The surface we are looking at belongs to a universal stress protein from Lactobacillales, where a long helix runs beside a beta strand. Isoleucines and phenylalanines form a hydrophobic patch there, with lysines and acidic residues around its rim. A 66-residue minibinder covered this patch with a four-stranded sheet. Every structure and outcome I describe was computed by a prediction model, and none was measured.

The target sequence: MPQEYQRVLVAIDGSKESDLAFKKAVQVAKRNKAALISLHVINDSDSVFSYGYAGIDLNQLIANETKESKEKLDTLLLYAKEQGVDSVQSIIEFGNPKKLIAKTIPEKEKIDLIIVGATGLNAIERVLVGSVASYVITHAACDVLVVRDEISE

The starting binder: ERRPGEIYRRDDLSIILVRFRGRYYLVLFDGNRPVKVVELPEDMTDDELDRLIDELFEDQLRRRRQ

Computed backbone of the complex, before any changes:
Amino acid sequence: MPQEYQRVLVAIDGSKESDLAFKKAVQVAKRNKAALISLHVINDSDSVFSYGYAGIDLNQLIANETKESKEKLDTLLLYAKEQGVDSVQSIIEFGNPKKLIAKTIPEKEKIDLIIVGATGLNAIERVLVGSVASYVITHAACDVLVVRDEISE
Amino acid sequence: ERRPGEIYRRDDLSIILVRFRGRYYLVLFDGNRPVKVVELPEDMTDDELDRLIDELFEDQLRRRRQ
């Protein structure tokens, strides 16, 4: 019997590869009549958050980052609904993308398939599998689907 | 039970529960404009959270009518 997925997580970071991963996740969720959970992790270790006490209003920083994340996820949610996915929701988390995507969120949400792009926003051109995807493959307790852009040449 | 990233909606208002460095925040949106951020106490019950969310929505709706 084909394996049936019930709760699918897709990781979003705004890159082209995460957009491709999302579109694949919509197809998978439709075929399986699964719940689709899209997750945007706002990495809180970058320089802006490191200087948060140096004259930046923390509440304003949280509000601005959440707004940007909400805008990305709202667009993707609309696409999923237009494609016929009945159960779709969004999650916004601040923290370490690797652990949140591989362990924390899948355990809380009872995810049985994690979908990620092969690379992310900061990937260099020669890297075929980024650090987040590598970590998820190694540490996830459920199936992982890594979505790649078409390899040219 | 409420989870980070969960979105509460009333009309065109929304509230997003986020977790940042071990603490929880509600971010209130009027449409796409963030209008308020509230840090939650560590020991807030689910009932207290529901009441706070309702209060935030009602307060913002009242502000719109002025």

Each variant was made from the best design up to that point, which I will call the template. Mutations were always in the binder.

We began with G5->S, in the loop before the binder's first strand, where glycine only grazed target S90, I91 and I92. The variant ranked about level with the template. Serine lay against target I92 and E93 and formed hydrogen bonds with both, but the added contacts brought no evident benefit, and glycine stayed.

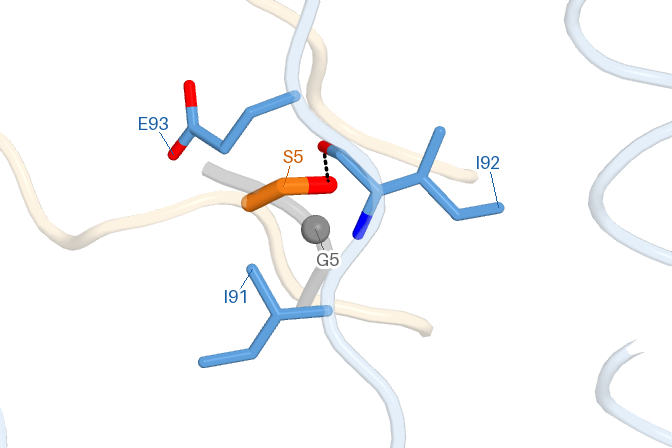
G5->S beside target I91, I92 and E93, with the old side chain in gray, the new one in orange and target residues in blue. Each close-up shows one of several predicted models, with close polar atoms joined by dashes; only those that persist from model to model count as bonds in the text.

R21->Q changed the loop after the second strand, where arginine hydrogen-bonded to the backbone of target D44. The modelled interaction was essentially unchanged. Glutamine hardly reached D44, which suggests that the hydrogen bond had contributed little. The template kept its arginine.

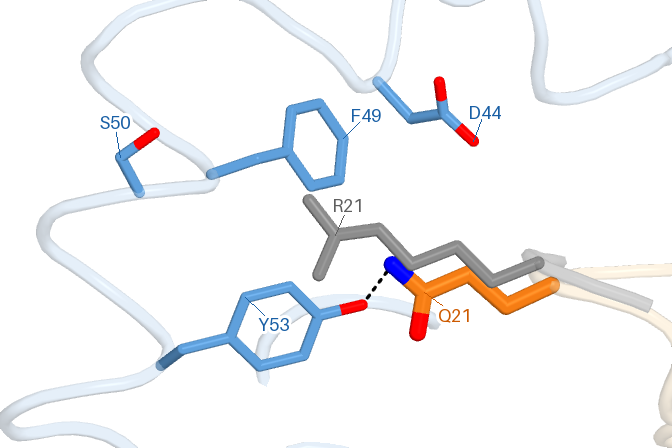
R21->Q near target D44, F49, S50 and Y53.

On the second strand, I16->V removed a carbon from a side chain that rested against target T66, K70 and I92. This came out ahead in the prediction and became the template. Of those partners, valine held only T66 in this model. Both residues are beta-branched and suit a strand, so perhaps the smaller one let the sheet settle more comfortably, although the contacts alone did not explain the gain.

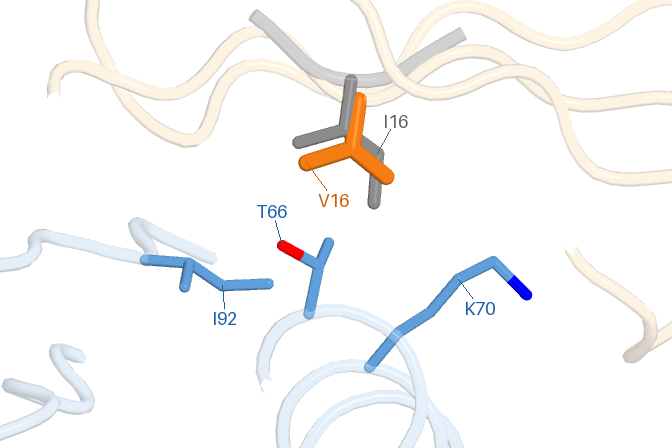
I16->V among target T66, K70 and I92.

Further along that strand, L17->M and V18->Q came together. Leucine had brushed target I92, while valine sat against target F94. The pair was computed to be strongly unfavorable and was dropped. The binder could not be placed reliably, leaving no new contacts to inspect. A polar amide beside a phenylalanine would be costly to bury, which makes glutamine my suspect, but the two mutations were never separated.

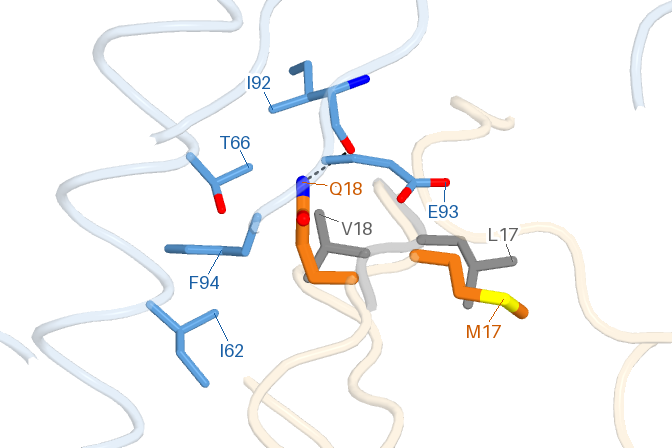
L17->M and V18->Q with target I62, T66, I92, E93 and F94.

R33->E reversed a charge on the fourth strand, at a position with no lasting contact to the target. The ranking hardly moved, and the template stood. Glutamate did form a salt bridge with target K67, and binder V18 picked up target I92. An exposed ion pair competes with water, which may be why this one added so little.

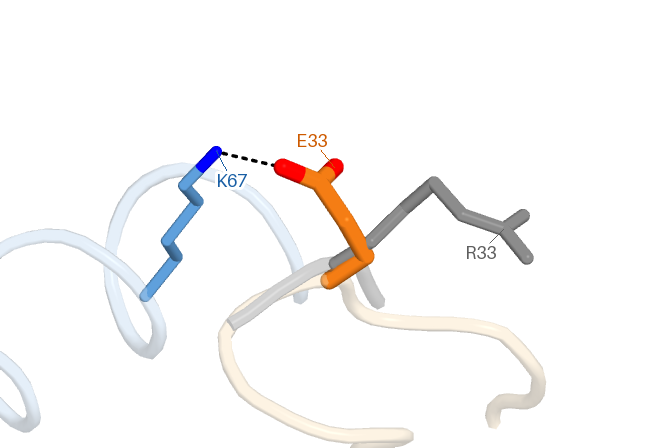
R33->E opposite target K67.

Staying on the fourth strand, we had P34->W with V37->H. Both original residues faced the target helix, proline at A63 and K67, and valine at N59 and A63. This variant ranked far lower and was discarded. No trustworthy arrangement of the complex emerged. Bulky rings may not have fitted where the sheet ran so close to the helix, though I cannot assign the loss to either one.

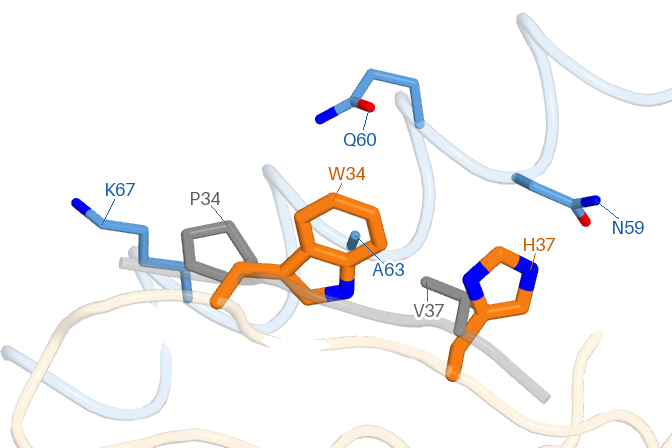
P34->W and V37->H along target N59, Q60, A63 and K67.

R19->Y put an aromatic residue on the second strand, where arginine had made only glancing contact with target F94. The mutation was expected to enhance affinity, and it was carried forward. Tyrosine touched F94 just as lightly, so the differences lay elsewhere. The backbone of binder G5 hydrogen-bonded to target E93, binder V18 met target I62, and binder E6 came near the like charge of target E109. I would infer an indirect effect on how the sheet was seated.

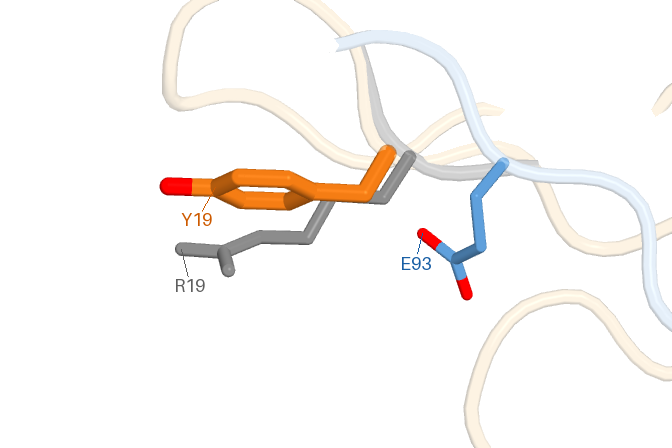
R19->Y shown with target E93.

Next came two charge reversals, E6->K on the first strand and R33->E again. Binder E6 had been close to target E109, while R33 had no steady partner. The modelled interaction got stronger, and both mutations entered the template. Salt bridges now joined binder K6 to target E109, binder E33 to target K67, and binder R2 to target E93. Turning a repulsion into an attraction is a plausible explanation. R33->E alone had been neutral, which points toward position 6, but that was on an earlier template and the two may have worked together.

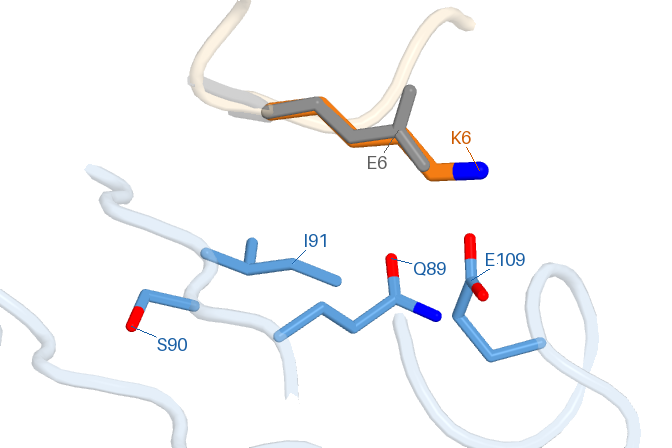
E6->K near target Q89, S90, I91 and E109.

P34->Q then changed the fourth-strand proline by itself, where it leaned on target A63 and K67. The variant came out far behind in the prediction, so proline remained. Glutamine kept A63 and hydrogen-bonded to target Q60, and some contacts appeared elsewhere, but the bridge from binder E33 to target K67 was lost. Proline restricts the backbone, and it may have held this edge of the sheet in a shape that matched the helix.

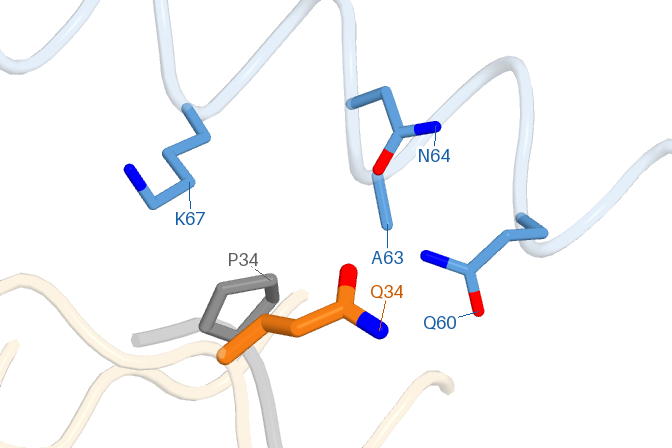
P34->Q beside target Q60, A63, N64 and K67.

On the first strand, I7->M replaced a residue that only skimmed target K70, S90 and I92. It ranked lower and was not kept. Notice that methionine made fuller contact with all of these and with target L73. Meanwhile, binder R2 lost its bridge to target E93, and binder V18 left target I62. The longer side chain may have gained local packing by shifting the rest of the sheet.

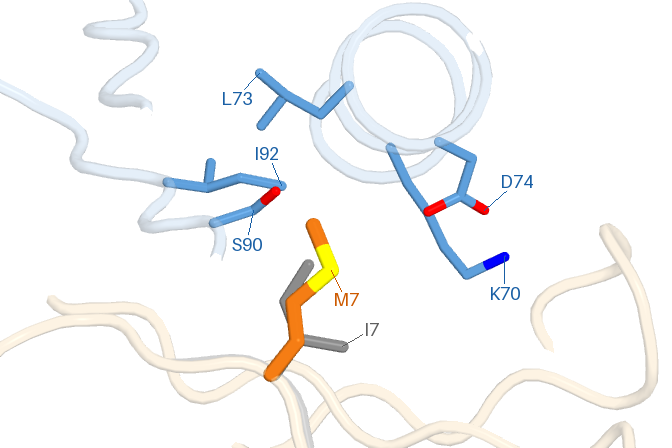
I7->M among target K70, L73, D74, S90 and I92.

P4->V altered the binder's opening loop, where proline now nestled against target I91 and K108. This was computed to be unfavorable, and the template stayed as it was. Valine lay against target E93 instead, and E93 lost both its salt bridge with binder R2 and its hydrogen bond with the backbone of binder G5. Binder V18 also lost target I62. The rigid proline had probably helped to position its neighbors.

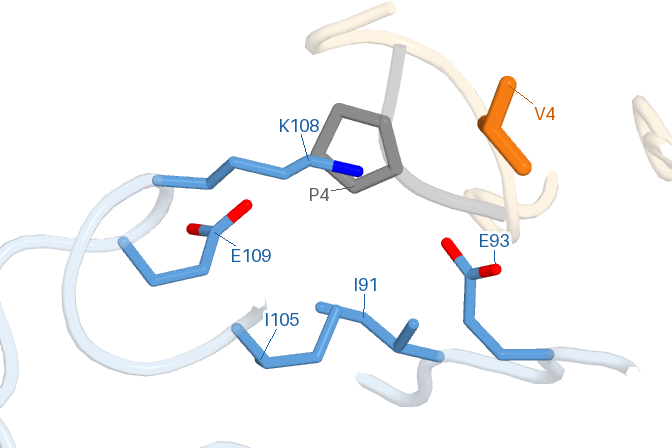
P4->V with target I91, E93, I105, K108 and E109.

Moving to the third strand, F29->Q replaced a ring that stretched across target T66, K67 and K70. The modelled interaction became much weaker, and the mutation was rejected. The prediction offered no dependable placement of the binder. Lysines have long hydrocarbon stems beneath their charges, and a polar amide presumably covered those stems less well than a flat aromatic ring.

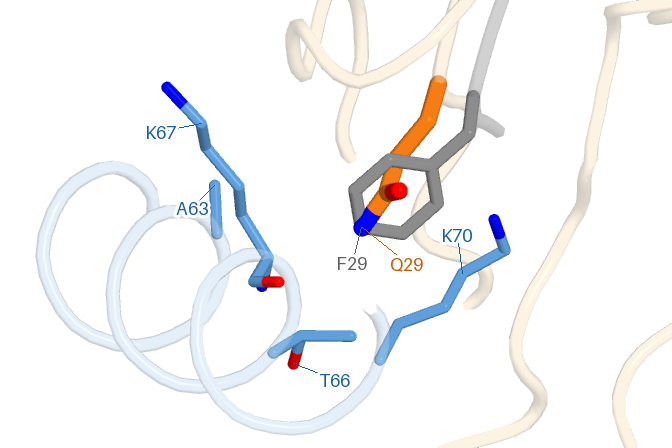
F29->Q facing target A63, T66, K67 and K70.

P4->V was then paired with E42->D. The proline had contacted target I91 and K108, whereas E42, in a later binder loop, had no regular partner on the target. Together they were expected to reduce affinity, and neither was retained. Valine only grazed target I91, E93 and K108, and aspartate made no steady contact. The links from binder R2 and G5 to target E93 vanished again, so the proline mutation could have been enough to account for the result.

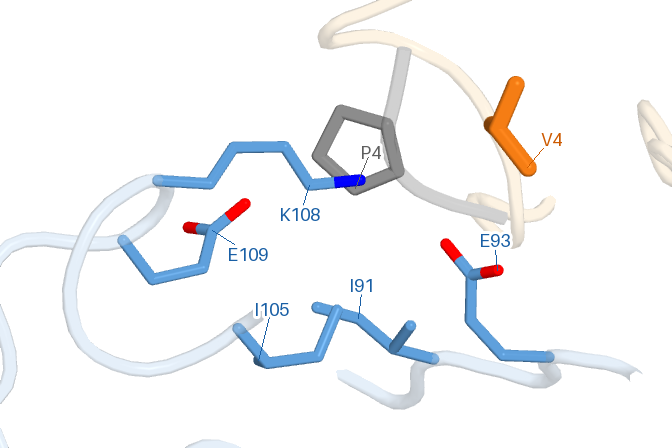
P4->V, from the variant with E42->D, near target I91, E93, I105, K108 and E109.

With F29->T, a small residue that favors strands took the place of the ring on target T66, K67 and K70. It ranked far below the template and was set aside. The complex was too uncertain for its contacts to be read, but threonine was probably too short to span that stretch of helix.

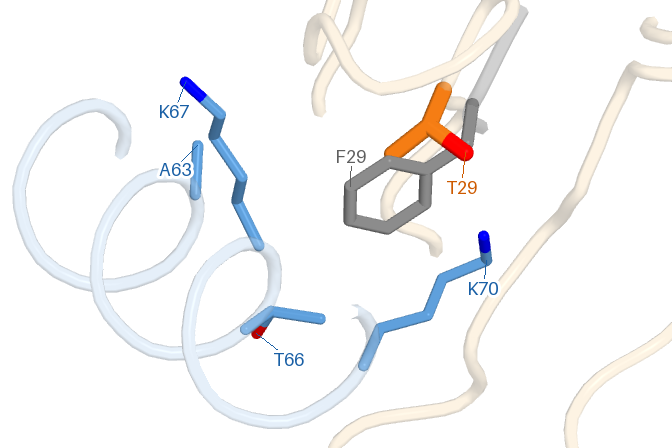
F29->T beside target A63, T66, K67 and K70.

F29->V offered a purely hydrophobic side chain to the same target residues, T66, K67 and K70. It was expected to reduce affinity sharply, and phenylalanine stayed. Again the binder had no reliable position. Since glutamine, threonine and valine all fell far short, polarity could not be the whole story, and the size and flat shape of the ring likely mattered.

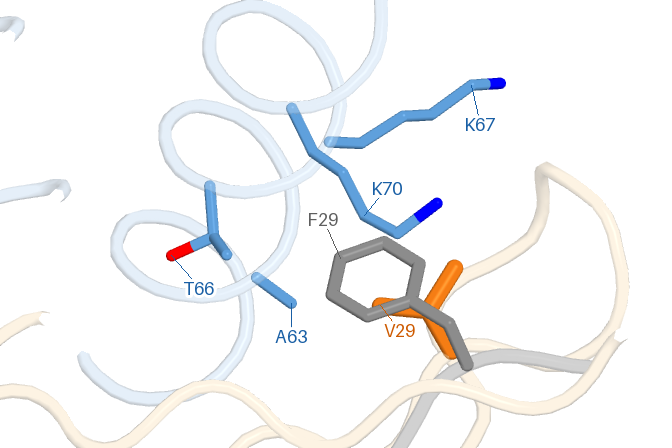
F29->V opposite target A63, T66, K67 and K70.

Another variant combined P4->V, at the contact with target I91 and K108, with E39->R, at a fourth-strand position that had no stable target contact. It came out behind in the prediction and was not adopted. Arginine found no partner, while valine moved onto target E93, which once more lost its bonds to binder R2 and G5. This recurring pattern supported the idea that proline organized the loop.

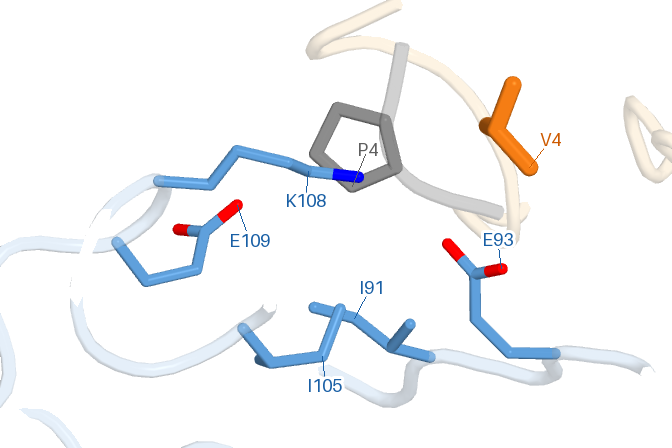
P4->V, from the variant with E39->R, among target I91, E93, I105, K108 and E109.

K6->F exchanged the first-strand lysine, and its salt bridge to target E109, for an uncharged ring. The change was computed to be roughly neutral, so lysine was kept. Phenylalanine spread over target Q89, I91 and E109, and that packing may have made up for the ion pair. It is also possible that what mattered most here was simply having no negative charge beside E109.

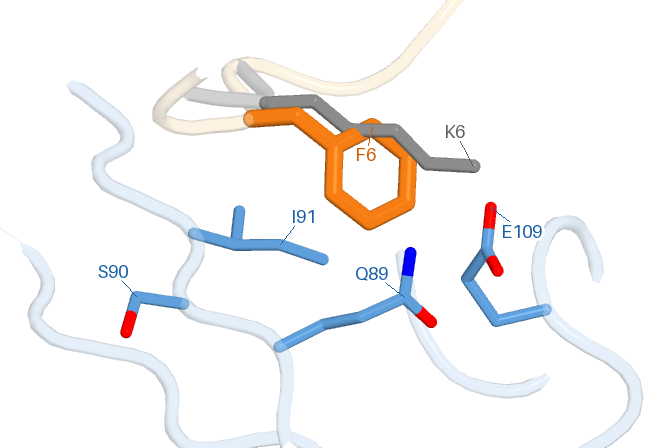
K6->F near target Q89, S90, I91 and E109.

Back on the second strand, L17->F came with F20->P. Leucine had lightly touched target I92, while F20 sat in a hydrophobic cluster of target F49, L58, I62 and F94. The modelled interaction got far weaker, and the template was unchanged. The new F17 still hardly reached I92, and proline kept I62 and F94 but lost F49 and L58. Proline offers less surface and interrupts a strand's hydrogen bonding, so it is the likelier cause, although neither mutation was tested alone.

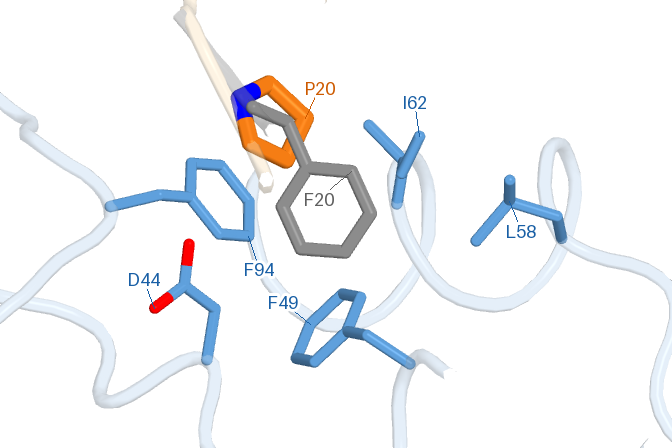
F20->P with target D44, F49, L58, I62 and F94.

The best design overall therefore carried E6->K, I16->V, R19->Y and R33->E. It ranked far higher than the starting binder, and its interface was predicted with confidence.

Its sequence: ERRPGKIYRRDDLSIVLVYFRGRYYLVLFDGNEPVKVVELPEDMTDDELDRLIDELFEDQLRRRRQ

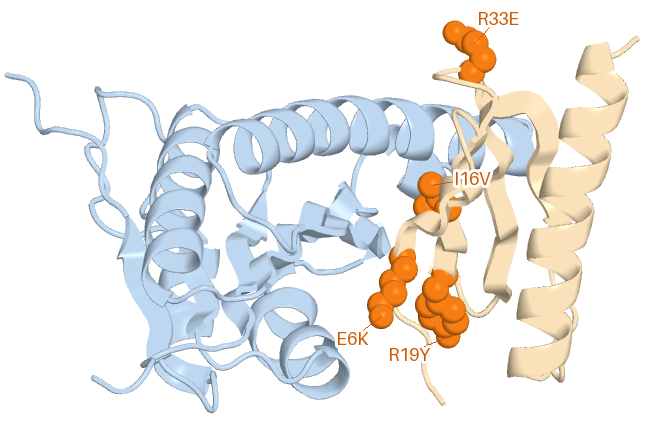
The whole final complex, with the target in pale blue, the binder in pale orange and side chains that differ from the start as orange spheres.

So what did this target want from a binder? The predictions favored a hydrophobic sheet face with aromatic residues at two sites: binder F29 across target T66, K67 and K70, and binder F20 among target F49, L58, I62 and F94. Around them they favored compact nonpolar residues, with binder V16 on target T66 and I92, binder V18 on target I62 and F94, and binder V37 on target N59. The evidence for binder positions 18, 20 and 37 came only from paired mutations. Prolines were preferred at binder positions 4 and 34, probably for their shape and rigidity, and tyrosine at 19 seemed to help indirectly.

At the rim, the predictions favored lysine or phenylalanine at binder position 6 beside target E109, and they accommodated glutamate at binder position 33 opposite target K67. They argued against replacing F29 with something smaller or polar, against giving up either proline and, less directly, against an acid near target E109, a polar residue against target F94 or a proline in the second strand. Extra contacts alone were a poor guide, since several variants gained them without ranking any higher.